# Mutating a nanobody against a Nitrospirota adaptor protein

The nanobody covered a helical surface on an adaptor protein from an unclassified Nitrospirota bacterium. Tyrosine, phenylalanine and tryptophan formed an aromatic patch there, bordered by serines, a glutamine and glutamates. All structures and outcomes below were computed, and none was measured in an experiment.

Target sequence, possibly a single domain: MPTEITTTGTDTGLDARVIVFNCECHTYQQVIALFCQYIPGMTSSKAFELAWEIDHDGEAVVFAGPLKQAEEIAAKLAGGGLRVAVQ

Starting nanobody: QVKLQQSGGGLVQPGGSLRLSCAASESIDGMYVEGWYRQAPGNQRELVATIFISGRTNYADSVKGRFTISRDNAKNTVYLQMNNLEPGDTAVYYCNLFVVRSPTSADDYWGQGTQVTVSS

The two are predicted to dock like this:
């Protein structure tokens, strides 16, 4: 599956947000593992909460911070097969 | 196999209060979220409130400030405290438990439902 990264203009000095979308291509544990591995400060319980929100709401913000860091995290998550955007 | 036993519904006047209970038959191992859903006749089932294993809670906009979800871990019981009830809160309320135990094991449990009727 091709990796998808979408960047929308958030270079106004505000935090950039990494958004993950539901693709139904991963189990909960796969998503939890990716989040814990690549998102600084992530815990398994927080990753489960995010996975549940993605499953039920279709998307969740999994990181907010400097644009460069958000893009690096998004690339790693997309490399794991998740559908990701940076806003 | 986890069973969810609900109690606490009934008939109440507008402005009244009820507390719903949902007792699980055993302790929950795994990552989990518990919730309350409701369904009025002719409508889709809608999420009312959730509480995660972490203690974090979320509420539907229509019940914020009036309803409170909580959990007593010693009793394996989740509660929904409903205050300032309105006729629009009339529905069958269901508790739900969603658990992830392993990479391929996730389970979704539902209580039997309890009627809440708010009538003037």

Numbering runs sequentially along each chain rather than by an antibody scheme. Mutations always refer to the nanobody, and each round was built on and compared with the current lead.

At the start, CDR1 residues M31 and V33 lay against target F48, reaching also to S44/S45 and W52, respectively. CDR2 covered target F48, E49, W52 and E53, while CDR3 met Y28, Q29, F48 and W52.

## Round 1: F52I+V100F

F52I+V100F decreased predicted affinity. F52 had rested against target F48, E49 and W52, and V100 against Y28, Q29 and F48. The variant could not be placed reliably, so ring loss at 52 and added bulk at 100 both remained possible causes.

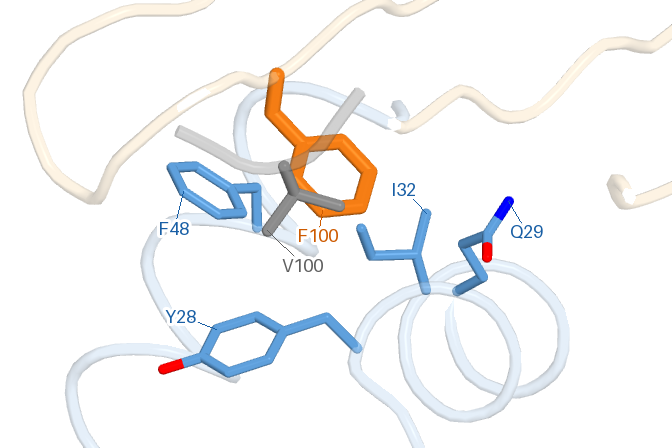
V100F near target Y28, Q29, I32 and F48, with the old side chain gray, the new one orange and target residues blue. Only one of the repeated predictions is pictured each time, with dashes for its possible hydrogen bonds; some don't hold up in repeat predictions, and the text doesn't count them.

## Round 2: M31F+S54R

M31F+S54R was predicted to weaken binding, and its binding mode was uncertain. A rigid ring may have fitted poorly where M31 met target S44, S45 and F48. Alternatively, the long arginine may have disrupted the hydrogen bond from S54 to target E49.

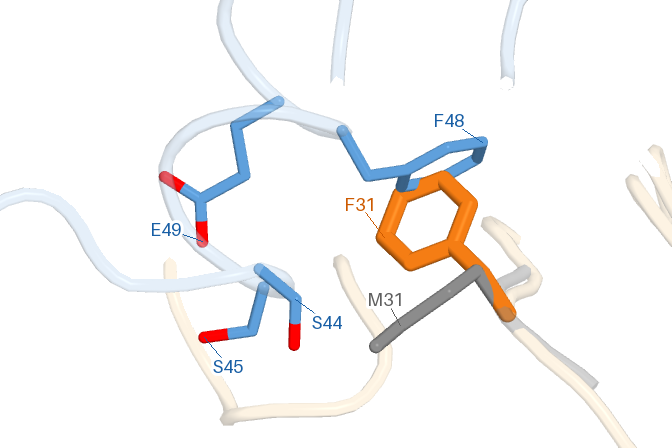
M31F, overlaid on the earlier pose, beside target S44, S45, F48 and E49.

## Round 3: R56K+P103A

For R56K+P103A, the predicted effect was positive, and the pair became the current lead. K56 kept arginine's salt bridge to target E53 but lost the one to E49 and sat near the like-charged K46. In CDR3, proline's packing on target Q29 gave way to backbone hydrogen bonds from A103 and S105. Removing proline may have let the loop settle, although neither mutation was tested alone.

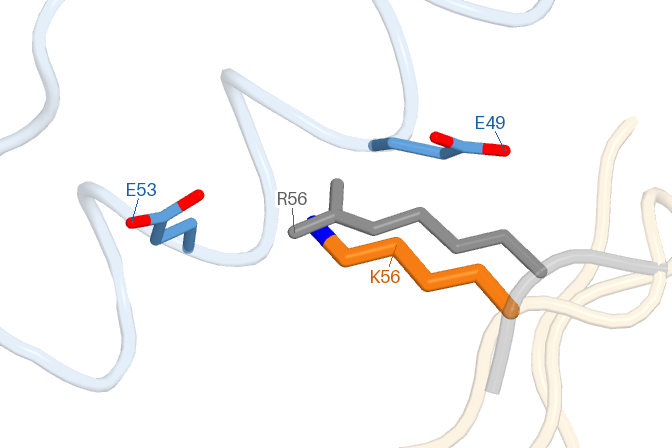
R56K beside target E49 and E53.

## Round 4: T50F+F52N

Predicted affinity fell sharply with T50F+F52N, and no dependable pose emerged. Both original CDR2 residues had touched target W52. Phenylalanine at 50 may have crowded it, while the small, polar asparagine at 52 offered little to replace the lost ring.

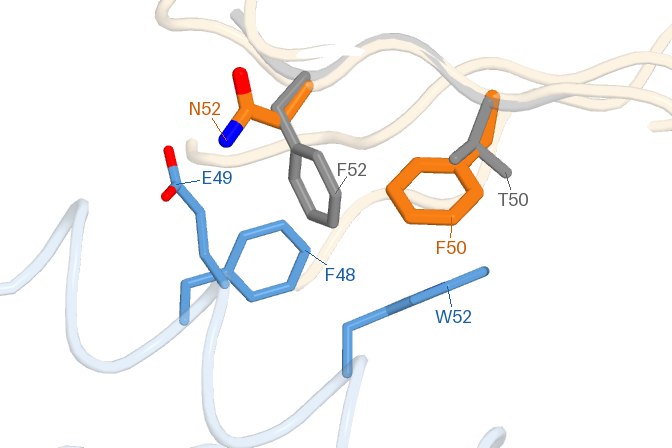
T50F+F52N, overlaid on the earlier pose, with target F48, E49 and W52.

## Round 5: F52H

F52H alone was predicted to weaken binding greatly, leaving the complex poorly defined. Histidine is aromatic but smaller and more polar than phenylalanine. The surface formed by target F48, E49 and W52 therefore seemed to need a large nonpolar ring.

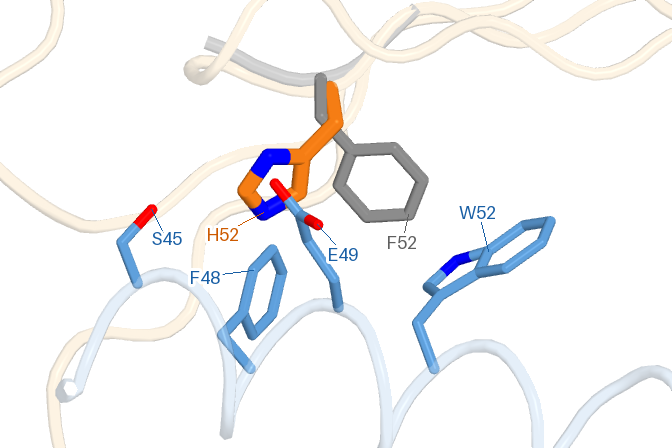
F52H, overlaid on the earlier pose, with target S45, F48, E49 and W52.

## Round 6: M31L

M31L increased predicted affinity and was carried forward. In the current lead, methionine had touched target S44 and F48, and leucine added S45. Its branched, less flexible side chain probably fitted this edge of the aromatic patch more snugly.

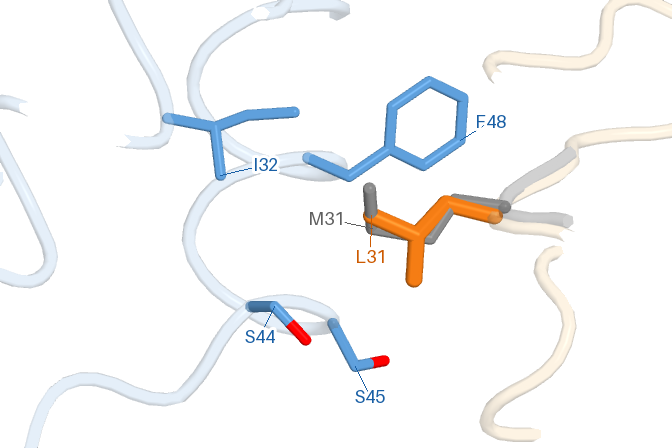
M31L among target I32, S44, S45 and F48.

## Round 7: E34M+V100I

E34M+V100I was predicted to strengthen binding, and both mutations were kept. I100 met the same target residues as valine, Y28, Q29 and F48, perhaps filling the space better with its extra carbon. Position 34 made no consistent target contact before or after, so any contribution was probably indirect. Meanwhile, nanobody K56 lay against target E49 and lost its salt bridge to E53.

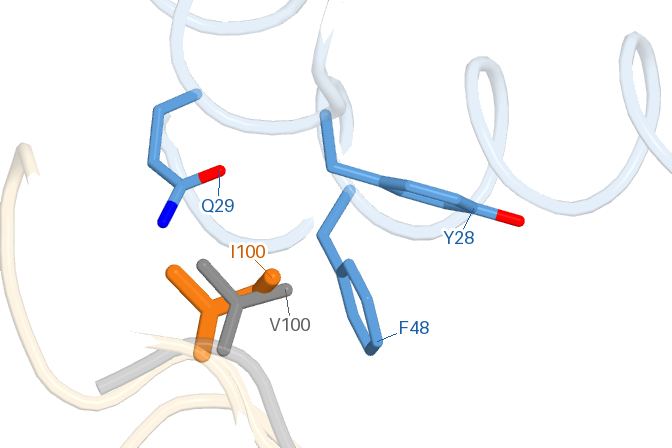
V100I against target Y28, Q29 and F48.

## Round 8: L31N+T104Y

The predicted effect of L31N+T104Y was strongly negative. N31 lost leucine's contact with target S44 and put a polar amide against F48, a plausible cost. Position 104 only grazed target Q29 with either side chain, but nanobody S105 lost its backbone hydrogen bond there. The K56 salt bridge to target E53 returned without rescuing the variant.

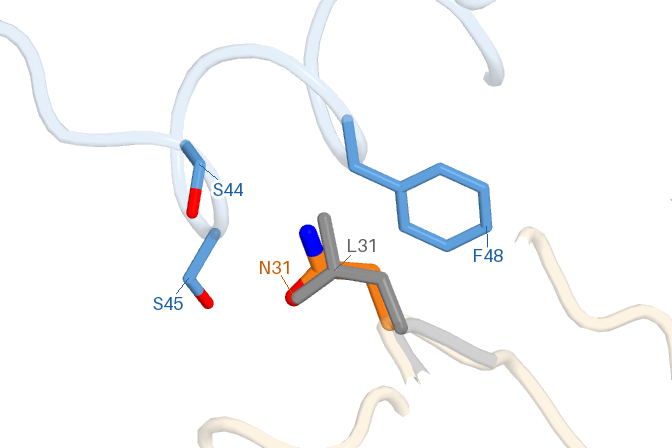
L31N beside target S44, S45 and F48.

## Round 9: I100H

I100H caused a large decrease in predicted affinity. Histidine retained isoleucine's partners, reached target I32 and hydrogen-bonded to Q29, and K56 again paired with target E53. However, nanobody S102 and S105 lost their backbone hydrogen bonds to Q29. The polar ring apparently gained its contacts at the expense of the loop's fit.

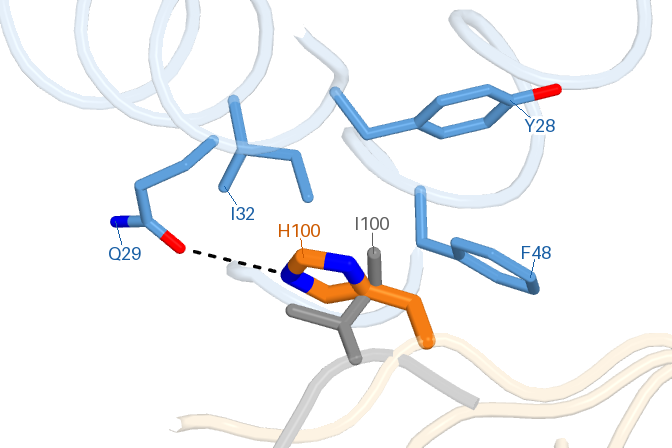
I100H among target Y28, Q29, I32 and F48.

## Round 10: I100K+A106W

With I100K+A106W, binding was predicted to be much weaker, and the nanobody had no reliable placement. Lysine put a charge where isoleucine had covered target Y28 and F48, which was probably costly. Tryptophan also added bulk where A106 had only skimmed target Q29.

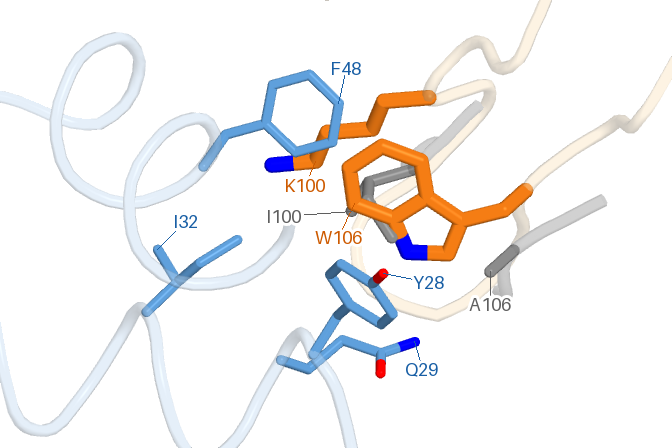
I100K+A106W near target Y28, Q29, I32 and F48.

## Round 11: V33P+A103P

V33P+A103P sharply lowered predicted affinity and left the pose unresolved. V33 had contacted target F48 and W52, while A103 by now only brushed Q29. Proline restricts the backbone and lacks an amide hydrogen, so either mutation could have distorted its loop.

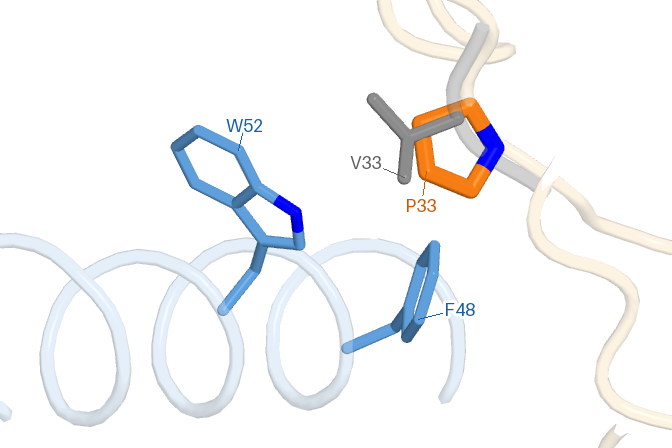
V33P, overlaid on the earlier pose, with target F48 and W52.

## Round 12: L31H+F98H+S102T

L31H+F98H+S102T had a large negative predicted effect, with no trustworthy complex to inspect. Polar histidines replaced L31 and F98, both hydrophobic partners of target F48. Threonine added a branch at 102, whose backbone had bonded to target Q29. The individual effects could not be separated.

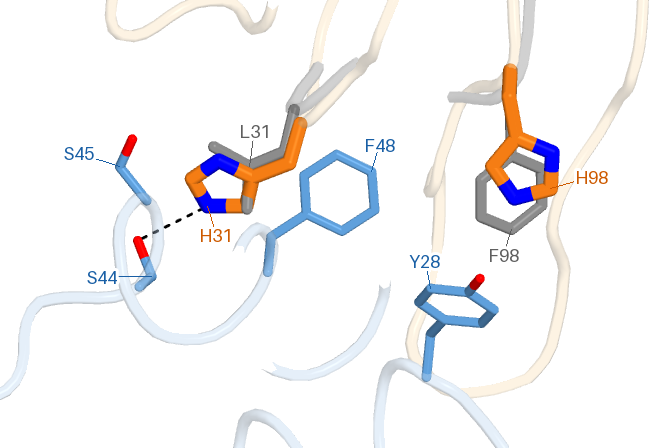
L31H+F98H near target Y28, S44, S45 and F48.

## Round 13: F52H+K56R

Predicted affinity dropped steeply for F52H+K56R, which lacked a well-defined pose. Arginine at 56 had originally formed salt bridges with target E49 and E53, but restoring it did not compensate. As in round 5, the loss of F52 from the aromatic patch was the likely cause.

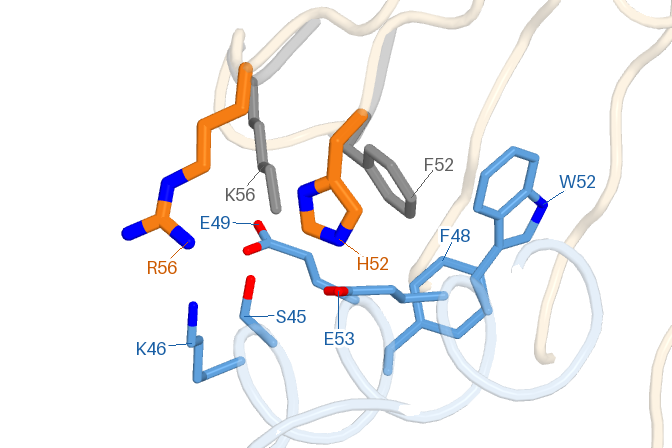
F52H+K56R, overlaid on the earlier pose, with target S45, K46, F48, E49, W52 and E53.

## Round 14: I53S

I53S left predicted affinity essentially unchanged and was not adopted. Isoleucine had made only glancing contact with target S45, and serine made no lasting contact. Hydrophobic bulk seemed to matter little at this peripheral CDR2 position.

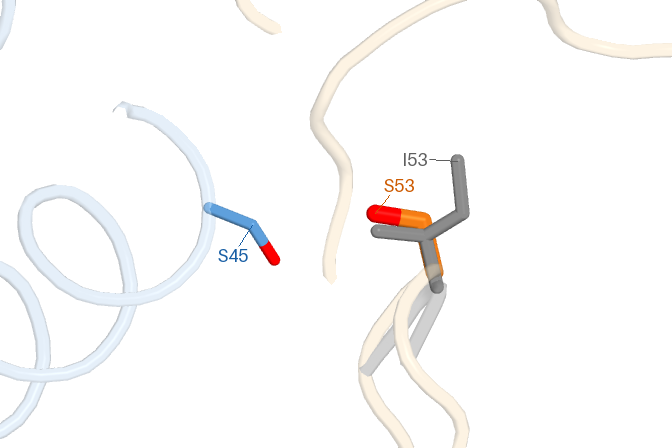
I53S near target S45.

## Round 15: Y32H+V33I+T104R

Y32H+V33I+T104R was predicted to weaken binding substantially. Position 33 still lay against target F48 and W52, while 32 and 104 remained marginal contacts of F48 and Q29, respectively. Isoleucine may have been too large at 33, but the unchanged contacts did not explain the loss.

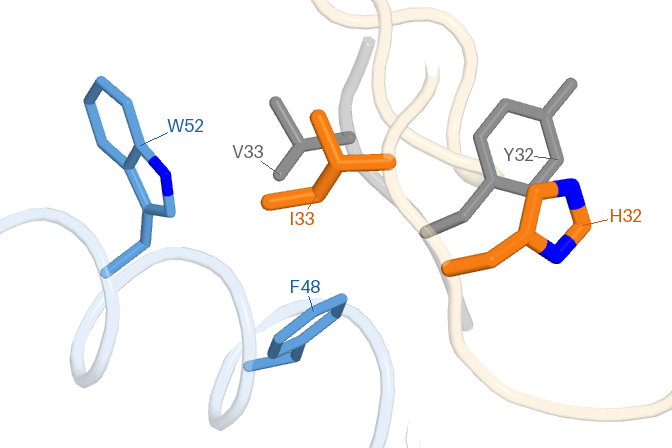
Y32H+V33I beside target F48 and W52.

## Round 16: F98I+T104S

A large decrease in predicted affinity followed F98I+T104S. The F98 ring had packed against target Y28 and F48, whereas isoleucine only brushed those residues, W52 and H56. S104 gained a backbone hydrogen bond to target Q29, which apparently could not offset the looser packing.

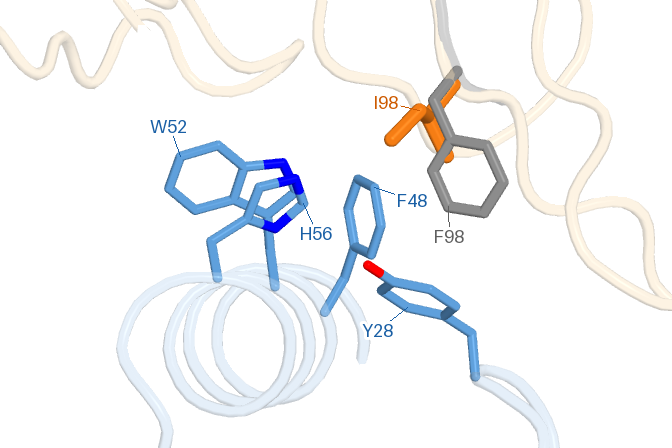
F98I among target Y28, F48, W52 and H56.

## Round 17: V33A+I53D+S105R

Predicted affinity increased with V33A+I53D+S105R, making it the current lead. A33 kept valine's contacts with target F48 and W52, D53 gained a hydrogen bond to S45, and R105 preserved the backbone bond to Q29. Framework L47 also gained contact with target H56. The smaller alanine may have allowed a closer approach, but the gain belonged to the three mutations together.

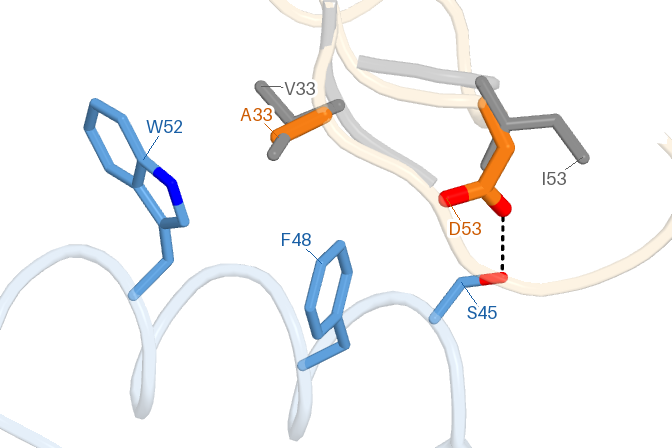
V33A+I53D with target S45, F48 and W52.

## Round 18: A33V+A103P

A33V+A103P was predicted to weaken binding markedly. Both positions kept their partners, target F48 and W52 for 33 and a light touch on Q29 for 103. Yet nanobody L47 lost contact with target H56, and D53 lost its hydrogen bond to S45. This fitted the idea that valine held the surfaces apart, though proline could also have contributed.

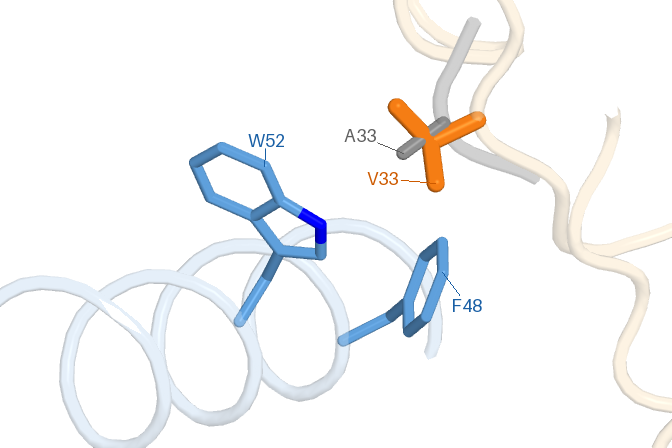
A33V beside target F48 and W52.

## The final design

The best design came from round 17 and carried M31L+V33A+E34M+I53D+R56K+V100I+P103A+S105R. Its predicted affinity was far higher than that of the starting nanobody, and its interface was modelled with confidence.

Final nanobody: QVKLQQSGGGLVQPGGSLRLSCAASESIDGLYAMGWYRQAPGNQRELVATIFDSGKTNYADSVKGRFTISRDNAKNTVYLQMNNLEPGDTAVYYCNLFVIRSATRADDYWGQGTQVTVSS

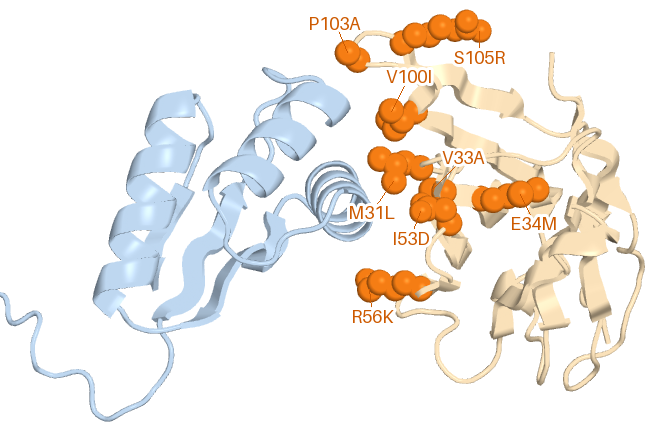
The final complex, with the target pale blue, the nanobody pale orange and side chains changed from the start as orange spheres.

## What the predictions favored at this surface

The predictions favored nonpolar cover for target Y28, F48 and W52. On the nanobody, this meant phenylalanine at 52 and 98, leucine at 31, isoleucine at 100 and a small residue at 33. Single mutations supported the choices at 31 and 52 and argued against histidine at 100; the other preferences rested on combined changes. Nanobody T50 and L47 completed the cover of target W52.

Around the rim, the favored design used hydrogen bonds: nanobody D53 to target S45, S54 to E49, framework Y37 to H56, and the backbones of S102 and R105 to Q29. A salt bridge to target E53 appeared dispensable.

The changes to avoid, according to the predictions, were polar or charged side chains at 31, 52, 98 and 100 and, less certainly, extra bulk at 33 or 50 and proline at 33 or 103. New contacts did not raise predicted affinity when they came with looser aromatic packing or the loss of CDR3's backbone bonds to target Q29.